# Editing a nanobody against flagellar protein FliT

The target was flagellar protein FliT from Citrobacter koseri.

Target sequence: MTNFIPSLTDWHALHALSITMLDLAHSGKWDELIEQEMNYVQLVEGIARNPISPGNTFLINQAKEILNAVLRNEAELKTLLQHRMEELRQLIDQTGKQQSVSTTYGNLAGNILFPSNLNQ

Starting nanobody, numbered sequentially rather than by an antibody scheme: QVQLQESGGGLVQPGGSLRLSCAASGFTIDNHTISWVRQAPGEGREWVSSISLTGRSTYYDDSVKGRFTIARDNVKNTLYLLMDSLKSDDTAVYYCTTVIKNPGTGKYDVVWGQGTQVTVSS

Backbone model:
């Protein structure tokens, strides 16, 4: 048994990657977390391009369960990223330097999750 | 080359305990999130538990919290599921699974083991 169905394969991959990203954030491995953004976006885009057939209620329900778990991880990840952005902003204000910190981490927080334009 | 092989299933009475093993080869488990998924007769596959790549975070489905424990042994490259207080509803084939990036295509492939049967009957 090498895989279940190609569309569920990507859903399980997305769930595992969300756990990886959340673990990196909790461990303070911010550079490694940022490196995962491209992989996460690619999986989301792949899922969007290959939707489960509307008649396959069984697979749709399984995908919804996976999505709920991913959304919980995303919510926690957003919180951790916001706290990181606030921490870095405070350090930058102390030095008086303007940096692209908000752009780098803001793009990560806004783009690795479900931006309003992508609709999940 | 990447393989997962489950073992440790069997027949057990309600309230009993089992330890499932998932031996990995072709990759190291400490670089991947690894999960247990189960499939009961006539049902779809249900996620059971995951352990993060650092091993610091463990996750459980609500139906198994407090009864099941996921763990790993990096030296033996083996994932475990310690199951306590087993119920008839836990009867299923249990699979371990992970996601590996295919260097040739750049896509993530889901790798599954062959499964191990757990039967809880009075």
């Amino acid at each position: 048994m090498t895989n279940f169905i190609p569309s569920l394969t990507d859903w399980h991959a997305l769930h595992a990657l969300s756990i990886t990203m959340l673990d990196l954030a909790h461990s303070g491995k911010w550079d490694e977390l940022i490196e995962q953004e491209m992989n996460y976006v690619q999986l989301v885009e792949g899922i969007a391009r290959n939707p489960i057939s509307p008649g396959n209620t069984f697979l749709i329900n399984q995908a919804k369960e996976i999505l709920n778990a991913v959304l919980r991880n995303e919510a926690e990840l957003k919180t951790l990223l916001q706290h990181r952005m606030e921490e870095l902003r405070q350090l930058i204000d102390q030095t008086g330097k303007q940096q692209s910190v908000s752009t780098t981490y803001g793009n990560l927080a806004g783009n690795i999750l479900f931006p309003s334009n992508l609709n999940q | 080359q990447v393989q997962l092989q489950e073992s440790g299933g069997g027949l057990v009475q309600p309230g009993g305990s089992l330890r499932l093993s998932c031996a990995a080869s072709g990759f190291t488990i400490d670089n991947h999130t690894i999960s247990w998924v189960r499939q009961a007769p006539g049902e779809g596959r249900e996620w059971v538990s995951s352990i993060s790549l650092t091993g610091r975070s463990t996750y459980y489905d609500d139906s198994v919290k407090g009864r099941f424990t996921i763990a790993r042994d990096n030296v033996k490259n083996t994932l475990y599921l310690l199951m306590d207080s087993l119920k008839s509803d836990d009867t299923a084939v249990y699979y371990c699974t992970t996601v590996i990036k295919n260097p040739g295509t750049g896509k993530y492939d889901v790798v599954w083991g062959q499964g191990t049967q757990v039967t809880v009957s009075s």

Every structure here, and every gain, loss or tie, was computed rather than measured.

## Step 1: Positions 53, 54 and 57

The first edits were in the binder's CDR2: leucine 53 to glutamine, threonine 54 to serine and serine 57 to valine. The starting design had no reliable pose from which to read contacts.

Predicted affinity increased greatly, and this design became the reference, the base for further edits. Gln53 hydrogen-bonded to the backbone of target Thr20, both Gln53 and Ser54 bonded to target Asp23, and Val57 lay against target Ile19, Leu22 and Asp23. Polar partners beside a hydrophobic contact probably suited this helix, though no single edit could be credited.

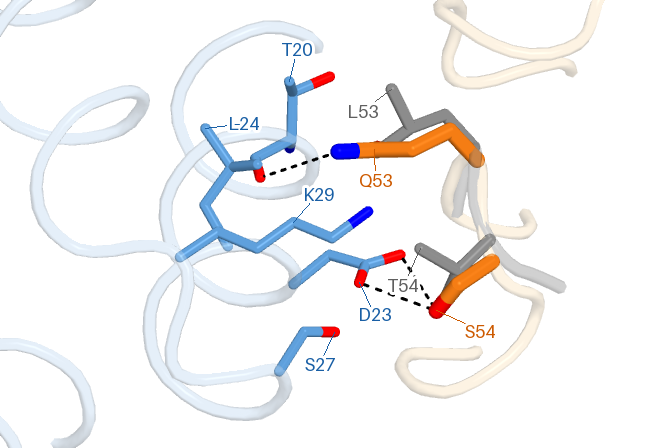
Leucine 53 to glutamine and threonine 54 to serine, with old side chains gray, new ones orange, and target residues including Thr20 and Asp23 blue. Each close-up shows one of several predicted models, with close polar atoms joined by dashes; a bond that most other predictions lack is treated as absent in the text.

## Step 2: Positions 97, 101 and 110

CDR3 received threonine 97 to tyrosine, lysine 101 to histidine and valine 110 to histidine. Thr97 had lacked a steady partner, Lys101 had hydrogen-bonded to target Asn39 and Gln42, and Val110 had touched target Phe4.

Predicted affinity held level, so the reference stayed. Tyr97 reached target Phe4, His101 kept only target Asn39, and His110 met target Thr9. Gains and losses may have cancelled.

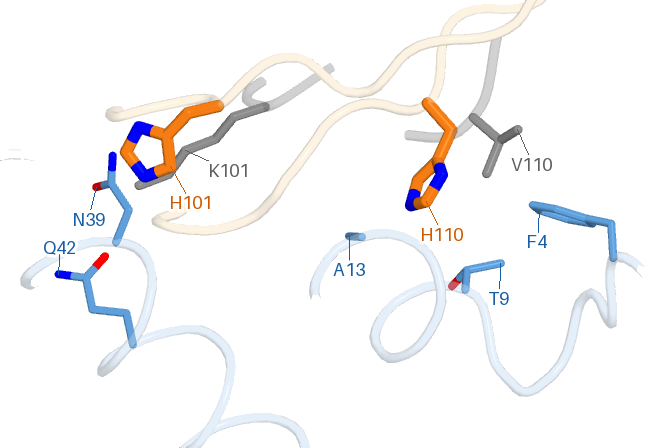
Lysine 101 and valine 110 to histidine, with target Phe4, Thr9, Asn39 and Gln42.

## Step 3: Positions 54 and 56

This step paired serine 54 to arginine with arginine 56 to asparagine. Ser54 had bonded to target Asp23, while Arg56 had only grazed target Asp23, His26 and Ser27.

With predicted affinity about unchanged, neither edit was kept. Arg54 formed a salt bridge with target Asp23, and Asn56 bonded to target Asp23 and Ser27. However, Arg54 also approached the positive target Lys29, which perhaps offset those gains.

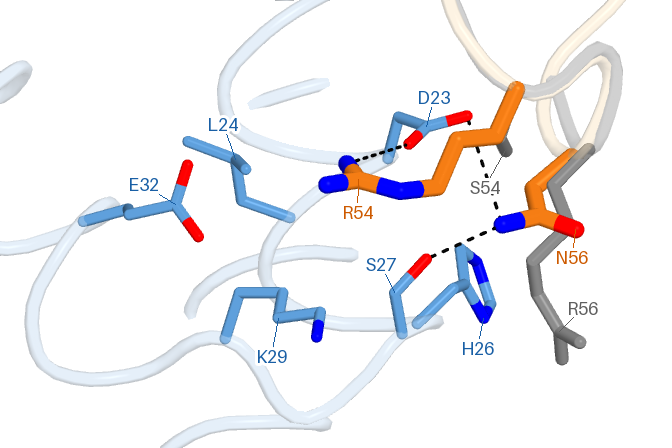
Serine 54 to arginine and arginine 56 to asparagine, with target Asp23, Ser27 and Lys29.

## Step 4: Positions 34, 53 and 56

The edits were isoleucine 34 to methionine, glutamine 53 to isoleucine and arginine 56 to isoleucine. Only Gln53 had made firm contacts, with target Thr20 and Asp23.

Predicted affinity hardly moved, and the reference stood. Ile53 rested on target Asp23, Ile56 met target His26, and Met34 found no partner. The glutamine's hydrogen bonds appeared replaceable.

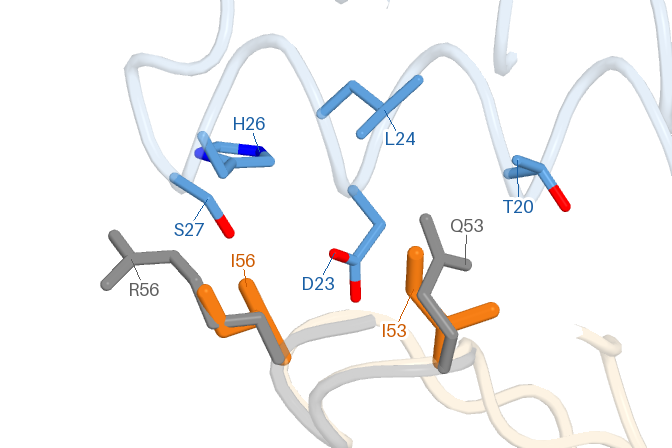
Glutamine 53 and arginine 56 to isoleucine, with target Thr20, Asp23 and His26.

## Step 5: Positions 53, 56 and 110

Glutamine 53 to arginine came with arginine 56 to isoleucine and valine 110 to tyrosine. Gln53 had engaged target Thr20 and Asp23, Arg56 had been peripheral, and Val110 had touched target Phe4.

Predicted affinity decreased sharply, and the edits were discarded. No dependable pose remained, so contacts could not identify the cause.

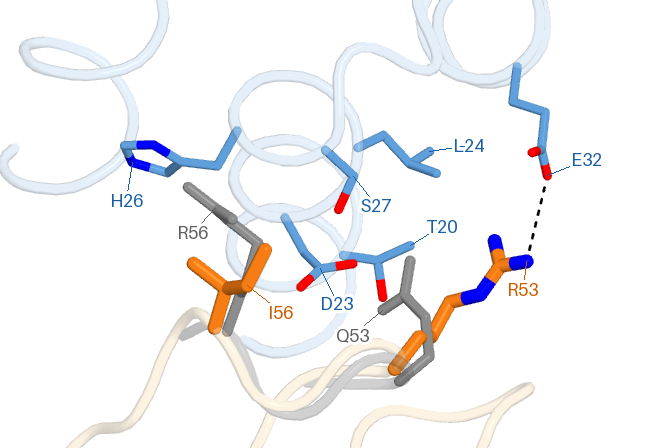
Glutamine 53 to arginine and arginine 56 to isoleucine, with target Thr20, Asp23 and His26.

## Step 6: Positions 53, 99 and 110

Here glutamine 53 to arginine joined valine 99 to leucine and valine 110 to serine. On the target, Gln53 had touched Thr20 and Asp23, and the two valines Ala13 and Phe4, respectively.

A large decrease in predicted affinity ruled this set out. Arg53 gained a salt bridge to target Asp23 but neared target Lys29, Leu99 spread over target Ala13, Ala16 and Leu17, and Ser110 made only glancing contact. The pose shifted, and framework residues Arg45 and Trp47 lost their backbone hydrogen bonds to target Phe4 and Thr2. A looser hold on this N-terminal tail may have been responsible.

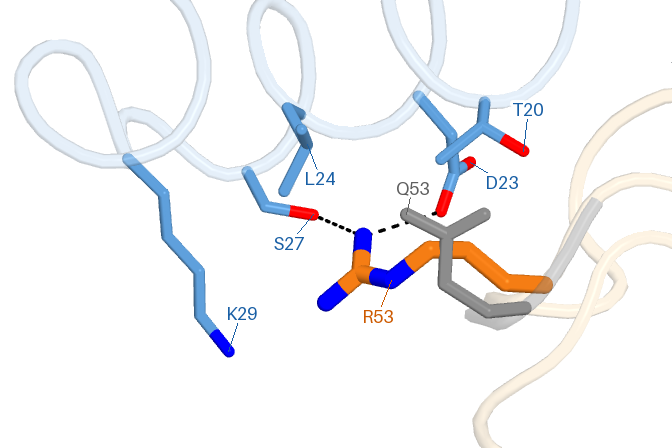
Glutamine 53 to arginine, with target Asp23, Ser27 and Lys29.

## Step 7: Positions 53, 56 and 110

Next came glutamine 53 to proline, arginine 56 to lysine and valine 110 to leucine. Gln53 had bonded to target Thr20 and Asp23, Arg56 had skimmed the surface, and Val110 had met target Phe4.

Predicted affinity was similar, leaving the reference in place. Pro53 still touched the same partners, Lys56 remained peripheral, and Leu110 covered target Phe4, Thr9 and His12. Binder Val57 lost its packing, possibly cancelling that extra coverage.

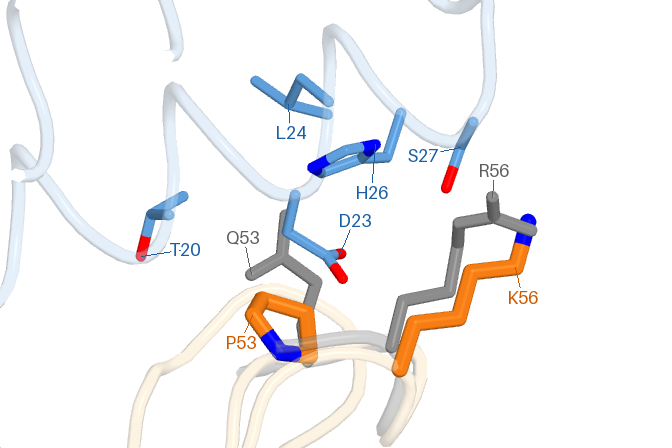
Glutamine 53 to proline and arginine 56 to lysine, with target Thr20, Asp23 and His26.

## Step 8: Positions 56 and 107

Arginine 56 to lysine was paired with lysine 107 to arginine. Arg56 had brushed target Asp23, His26 and Ser27, while Lys107 had no regular partner.

Predicted affinity increased slightly, and both edits entered the reference. Lys56 leaned on target His26 and hydrogen-bonded to target Ser27, whereas Arg107 stayed unengaged. Lysine may have fitted better here, but it had not made these contacts in step 7, and its effect was not isolated.

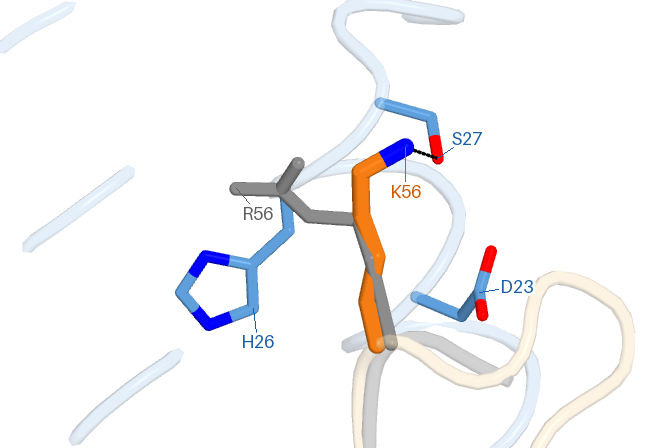
Arginine 56 to lysine, with target Asp23, His26 and Ser27.

## Step 9: Positions 33 and 53

The edits were threonine 33 to leucine, in CDR1, and glutamine 53 to threonine. Thr33 had touched target Ile19 and bonded to target Thr20 and the Ala16 backbone. Gln53 had contacted target Thr20 and Asp23.

The pair was dropped after a steep decrease in predicted affinity. The binder could no longer be placed reliably. Leucine may have been too large so near the helix, though the other edit could have contributed.

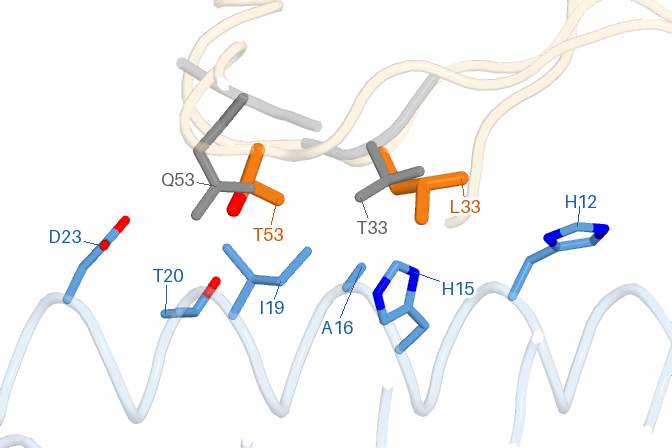
Threonine 33 to leucine and glutamine 53 to threonine, with the old binder overlaid on the new pose and target Ala16, Ile19 and Thr20 drawn.

## Step 10: Positions 30 and 109

Aspartate 30 to serine accompanied aspartate 109 to glutamate. Neither aspartate had contacted the target consistently.

Predicted affinity decreased, so the reference was retained. Glu109 only grazed target Thr9, and Ser30 had no steady contact. The framework again lost its backbone bonds to the target's tail, a plausible cause, although the edited residues' contacts did not explain that loss.

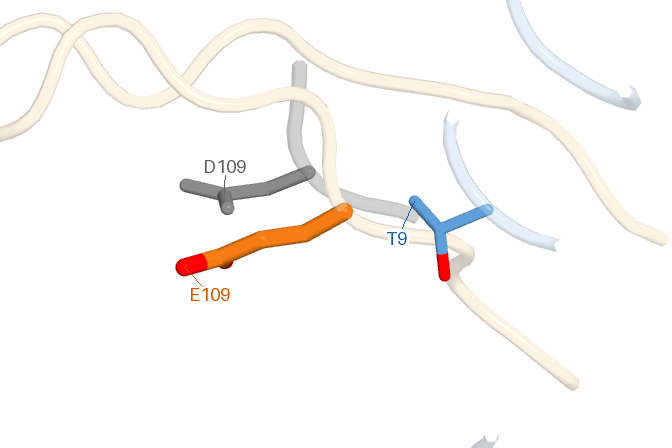
Aspartate 109 to glutamate, with target Thr9.

## Step 11: Positions 33, 52 and 108

This step combined threonine 33 to methionine, serine 52 to asparagine and tyrosine 108 to leucine. Thr33 had sat against target Ala16, Ile19 and Thr20, Ser52 had bonded to target Asp23, and Tyr108 had spanned target Ala13 and Leu43.

Predicted affinity decreased greatly, and none was kept. The pose became uncertain, perhaps because contacts in all three CDRs were disturbed together.

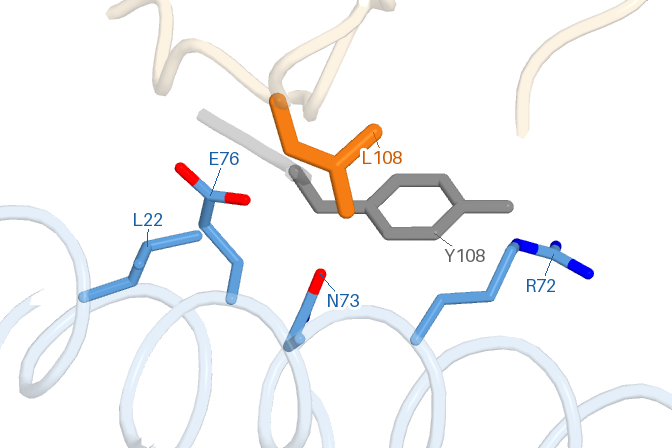
Tyrosine 108 to leucine, with the old binder overlaid on the new pose and target Leu22, Arg72, Asn73 and Glu76 drawn.

## Step 12: Positions 54 and 56

CDR2 received serine 54 to asparagine and lysine 56 to serine. Ser54 had bonded to target Asp23, and Lys56 had reached target His26 and Ser27.

A large decrease in predicted affinity followed, and the reference stood. Both new residues bonded to target Asp23, and Asn54 also to target Ser27, but position 56 left target His26. Since that contact had been marginal before step 8, its loss hardly explained so large a decrease.

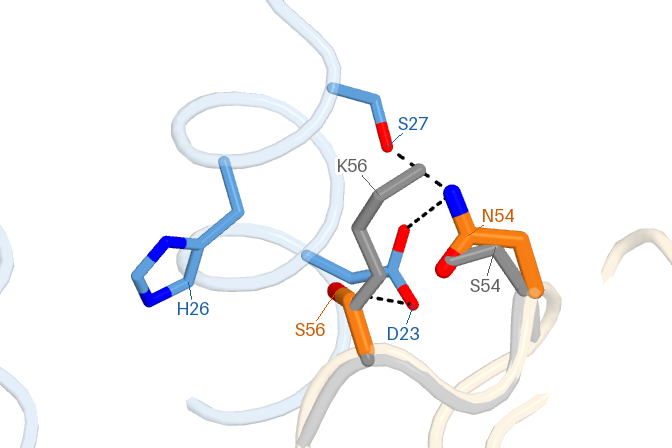
Serine 54 to asparagine and lysine 56 to serine, with target Asp23, His26 and Ser27.

## Step 13: Positions 53, 99 and 101

Glutamine 53 to serine came with valine 99 to histidine and lysine 101 to histidine. Gln53 had touched target Thr20 and Asp23, Val99 target Ala13 and Ala16, and Lys101 target Asn39.

Predicted affinity decreased substantially, and the set was discarded. Ser53 bonded to target Asp23, and His101 kept target Asn39. His99 met target Phe4, His12 and Ala13, while binder Val110 lost its hold on that phenylalanine. A polar ring at 99 may have disrupted this hydrophobic patch.

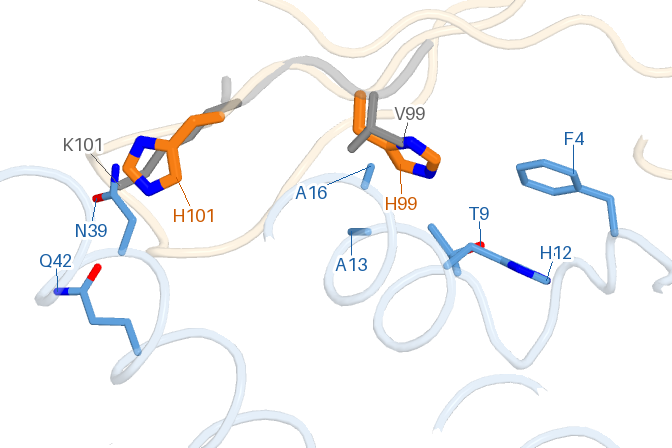
Valine 99 and lysine 101 to histidine, with target Phe4, His12, Ala13 and Asn39.

## Step 14: Positions 33, 53 and 59

The edits were threonine 33 to tryptophan, glutamine 53 to arginine and tyrosine 59 to lysine. Thr33 and Gln53 had lined the target helix between Ala16 and Asp23, while Tyr59 had no stable contact.

Predicted affinity decreased sharply, so nothing carried forward. No credible pose emerged. As in steps 9 and 11, bulk at position 33 was a suspect, though never tested alone.

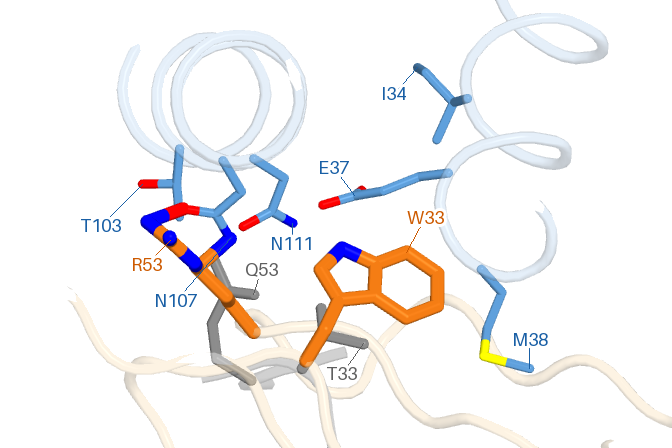
Threonine 33 to tryptophan and glutamine 53 to arginine, with the old binder overlaid on the new pose and target Ile34, Glu37 and Met38 drawn.

## Step 15: Positions 53 and 56

Glutamine 53 to arginine was paired with lysine 56 to isoleucine. Gln53 had contacted target Thr20 and Asp23, and Lys56 target His26 and Ser27.

Predicted affinity stayed about the same, and the reference remained. Arg53 formed a salt bridge with target Glu32, perhaps offset by nearby target Lys29, and Ile56 covered target His26 and Ser27. Step 5 had included both residues, which cast suspicion on its Tyr110, although binder position 107 also differed.

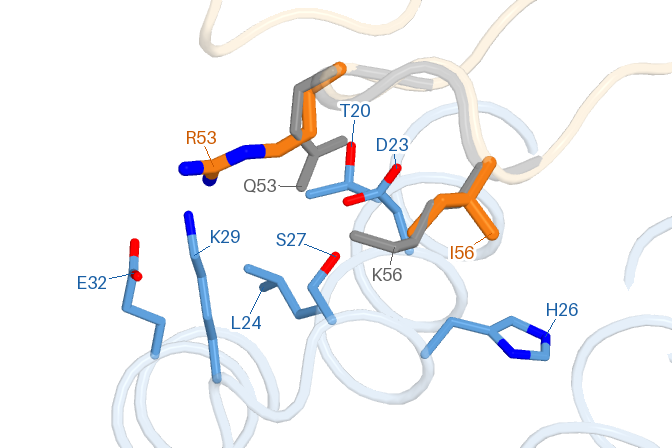
Glutamine 53 to arginine and lysine 56 to isoleucine, with target His26, Lys29 and Glu32.

## Step 16: Positions 52 and 56

Next were serine 52 to arginine and lysine 56 to tyrosine. Ser52 had hydrogen-bonded to target Asp23, and Lys56 had engaged target His26 and Ser27.

Both were rejected when predicted affinity decreased greatly. There was no trustworthy pose to inspect. Despite its complementary charge, arginine may not have fitted the space that serine had occupied.

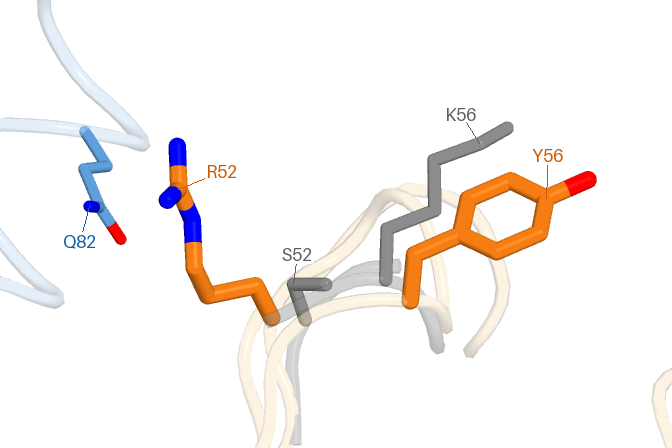
Serine 52 to arginine and lysine 56 to tyrosine, with the old binder overlaid on the new pose and target Gln82 drawn.

## Step 17: Positions 33 and 110

Threonine 33 to valine accompanied valine 110 to phenylalanine. Thr33 had bonded to target Ala16 and Thr20 and touched target Ile19, while Val110 had met target Phe4.

Predicted affinity increased, making this the new reference. Val33 nestled against target Ala16, Ile19 and Thr20, and Phe110 covered target Phe4, Thr9, His12 and Ala13. Binder Trp47 gained packing with target Phe4 and a hydrogen bond to target His12. Valine probably preserved threonine's compact, branched fit while the ring filled space between tail and helix, but their contributions were not separated.

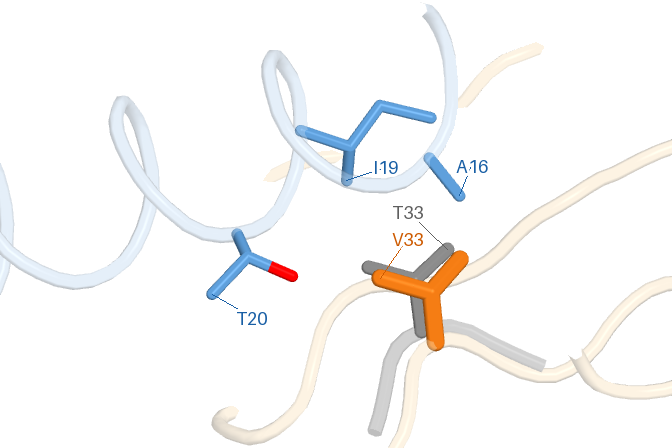
Threonine 33 to valine, with target Ala16, Ile19 and Thr20.

## Step 18: Positions 31 and 100

The edits were asparagine 31 to arginine and isoleucine 100 to methionine. Neither old residue had a persistent target contact.

Predicted affinity showed no clear change, and neither edit was adopted. Arg31 formed a salt bridge with target Glu32, while Met100 remained unengaged. Competition from water often limits the value of surface salt bridges, and may have done so here.

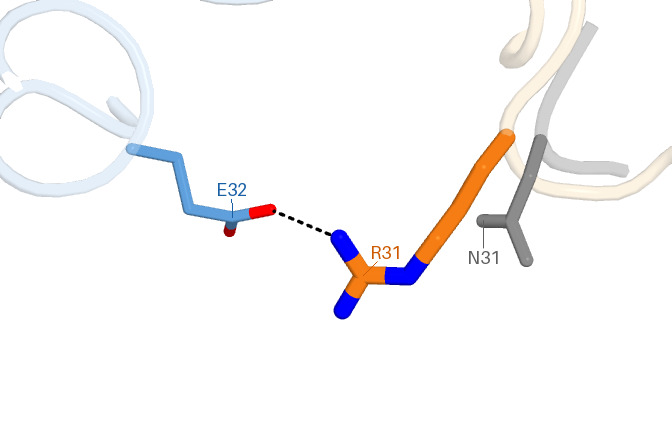
Asparagine 31 to arginine, with target Glu32.

## Step 19: Positions 54 and 110

Serine 54 to lysine came with phenylalanine 110 to isoleucine. Ser54 had bonded to target Asp23 through both backbone and side chain, and Phe110 had covered target Phe4, Thr9, His12 and Ala13.

Predicted affinity decreased steeply, and the reference stood. Lys54 kept the backbone bond but lost the side-chain one. Ile110 touched target Phe4, Pro6 and Thr9, and binder Trp47 lost packing along the target's tail. Either edit could have caused the decrease.

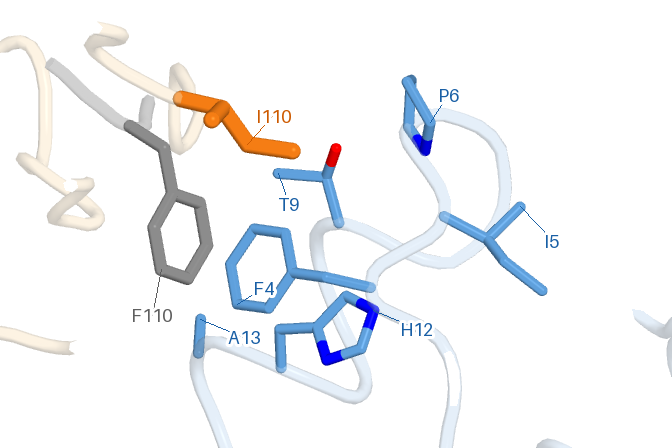
Phenylalanine 110 to isoleucine, with target Phe4, Pro6, Thr9, His12 and Ala13.

## What the predictions favored

The best design came from step 17: QVQLQESGGGLVQPGGSLRLSCAASGFTIDNHVISWVRQAPGEGREWVSSISQSGKVTYYDDSVKGRFTIARDNVKNTLYLLMDSLKSDDTAVYYCTTVIKNPGTGRYDFVWGQGTQVTVSS

It carried Val33, Gln53, Ser54, Lys56, Val57, Arg107 and Phe110, with a confidently modelled interface and far higher predicted affinity than the start.

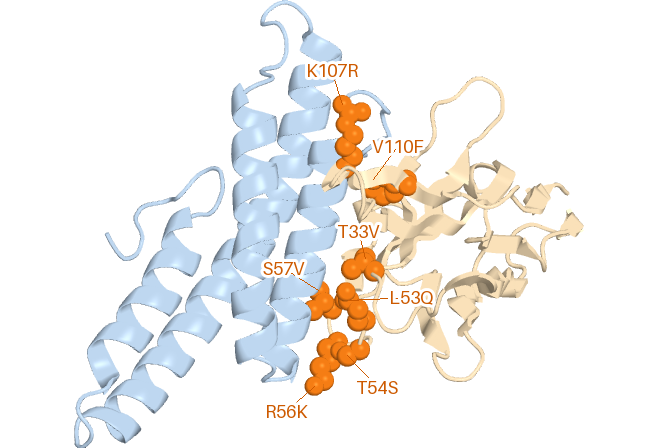
The final complex, with the target pale blue, the binder pale orange and side chains that differ from the start as orange spheres.

Along the target helix, the predictions favored a compact, branched residue at binder position 33, serines at 52 and 54 bonding to target Asp23, and valine at 57 against target Ile19 and Leu22. Binder positions 53 and 56 accepted several chemistries.

Near the target's tail, they favored phenylalanine at binder position 110 and intact backbone pairing by framework Arg45 and Trp47. Binder Val99 and Tyr108 covered target Ala13, and Lys101 supplied a hydrogen bond to target Asn39.

The choices to avoid, all inferred from combined edits, were bulk at binder positions 33 or 52, larger residues at 99, and serine, tyrosine or isoleucine at 110. No design that added a salt bridge increased predicted affinity.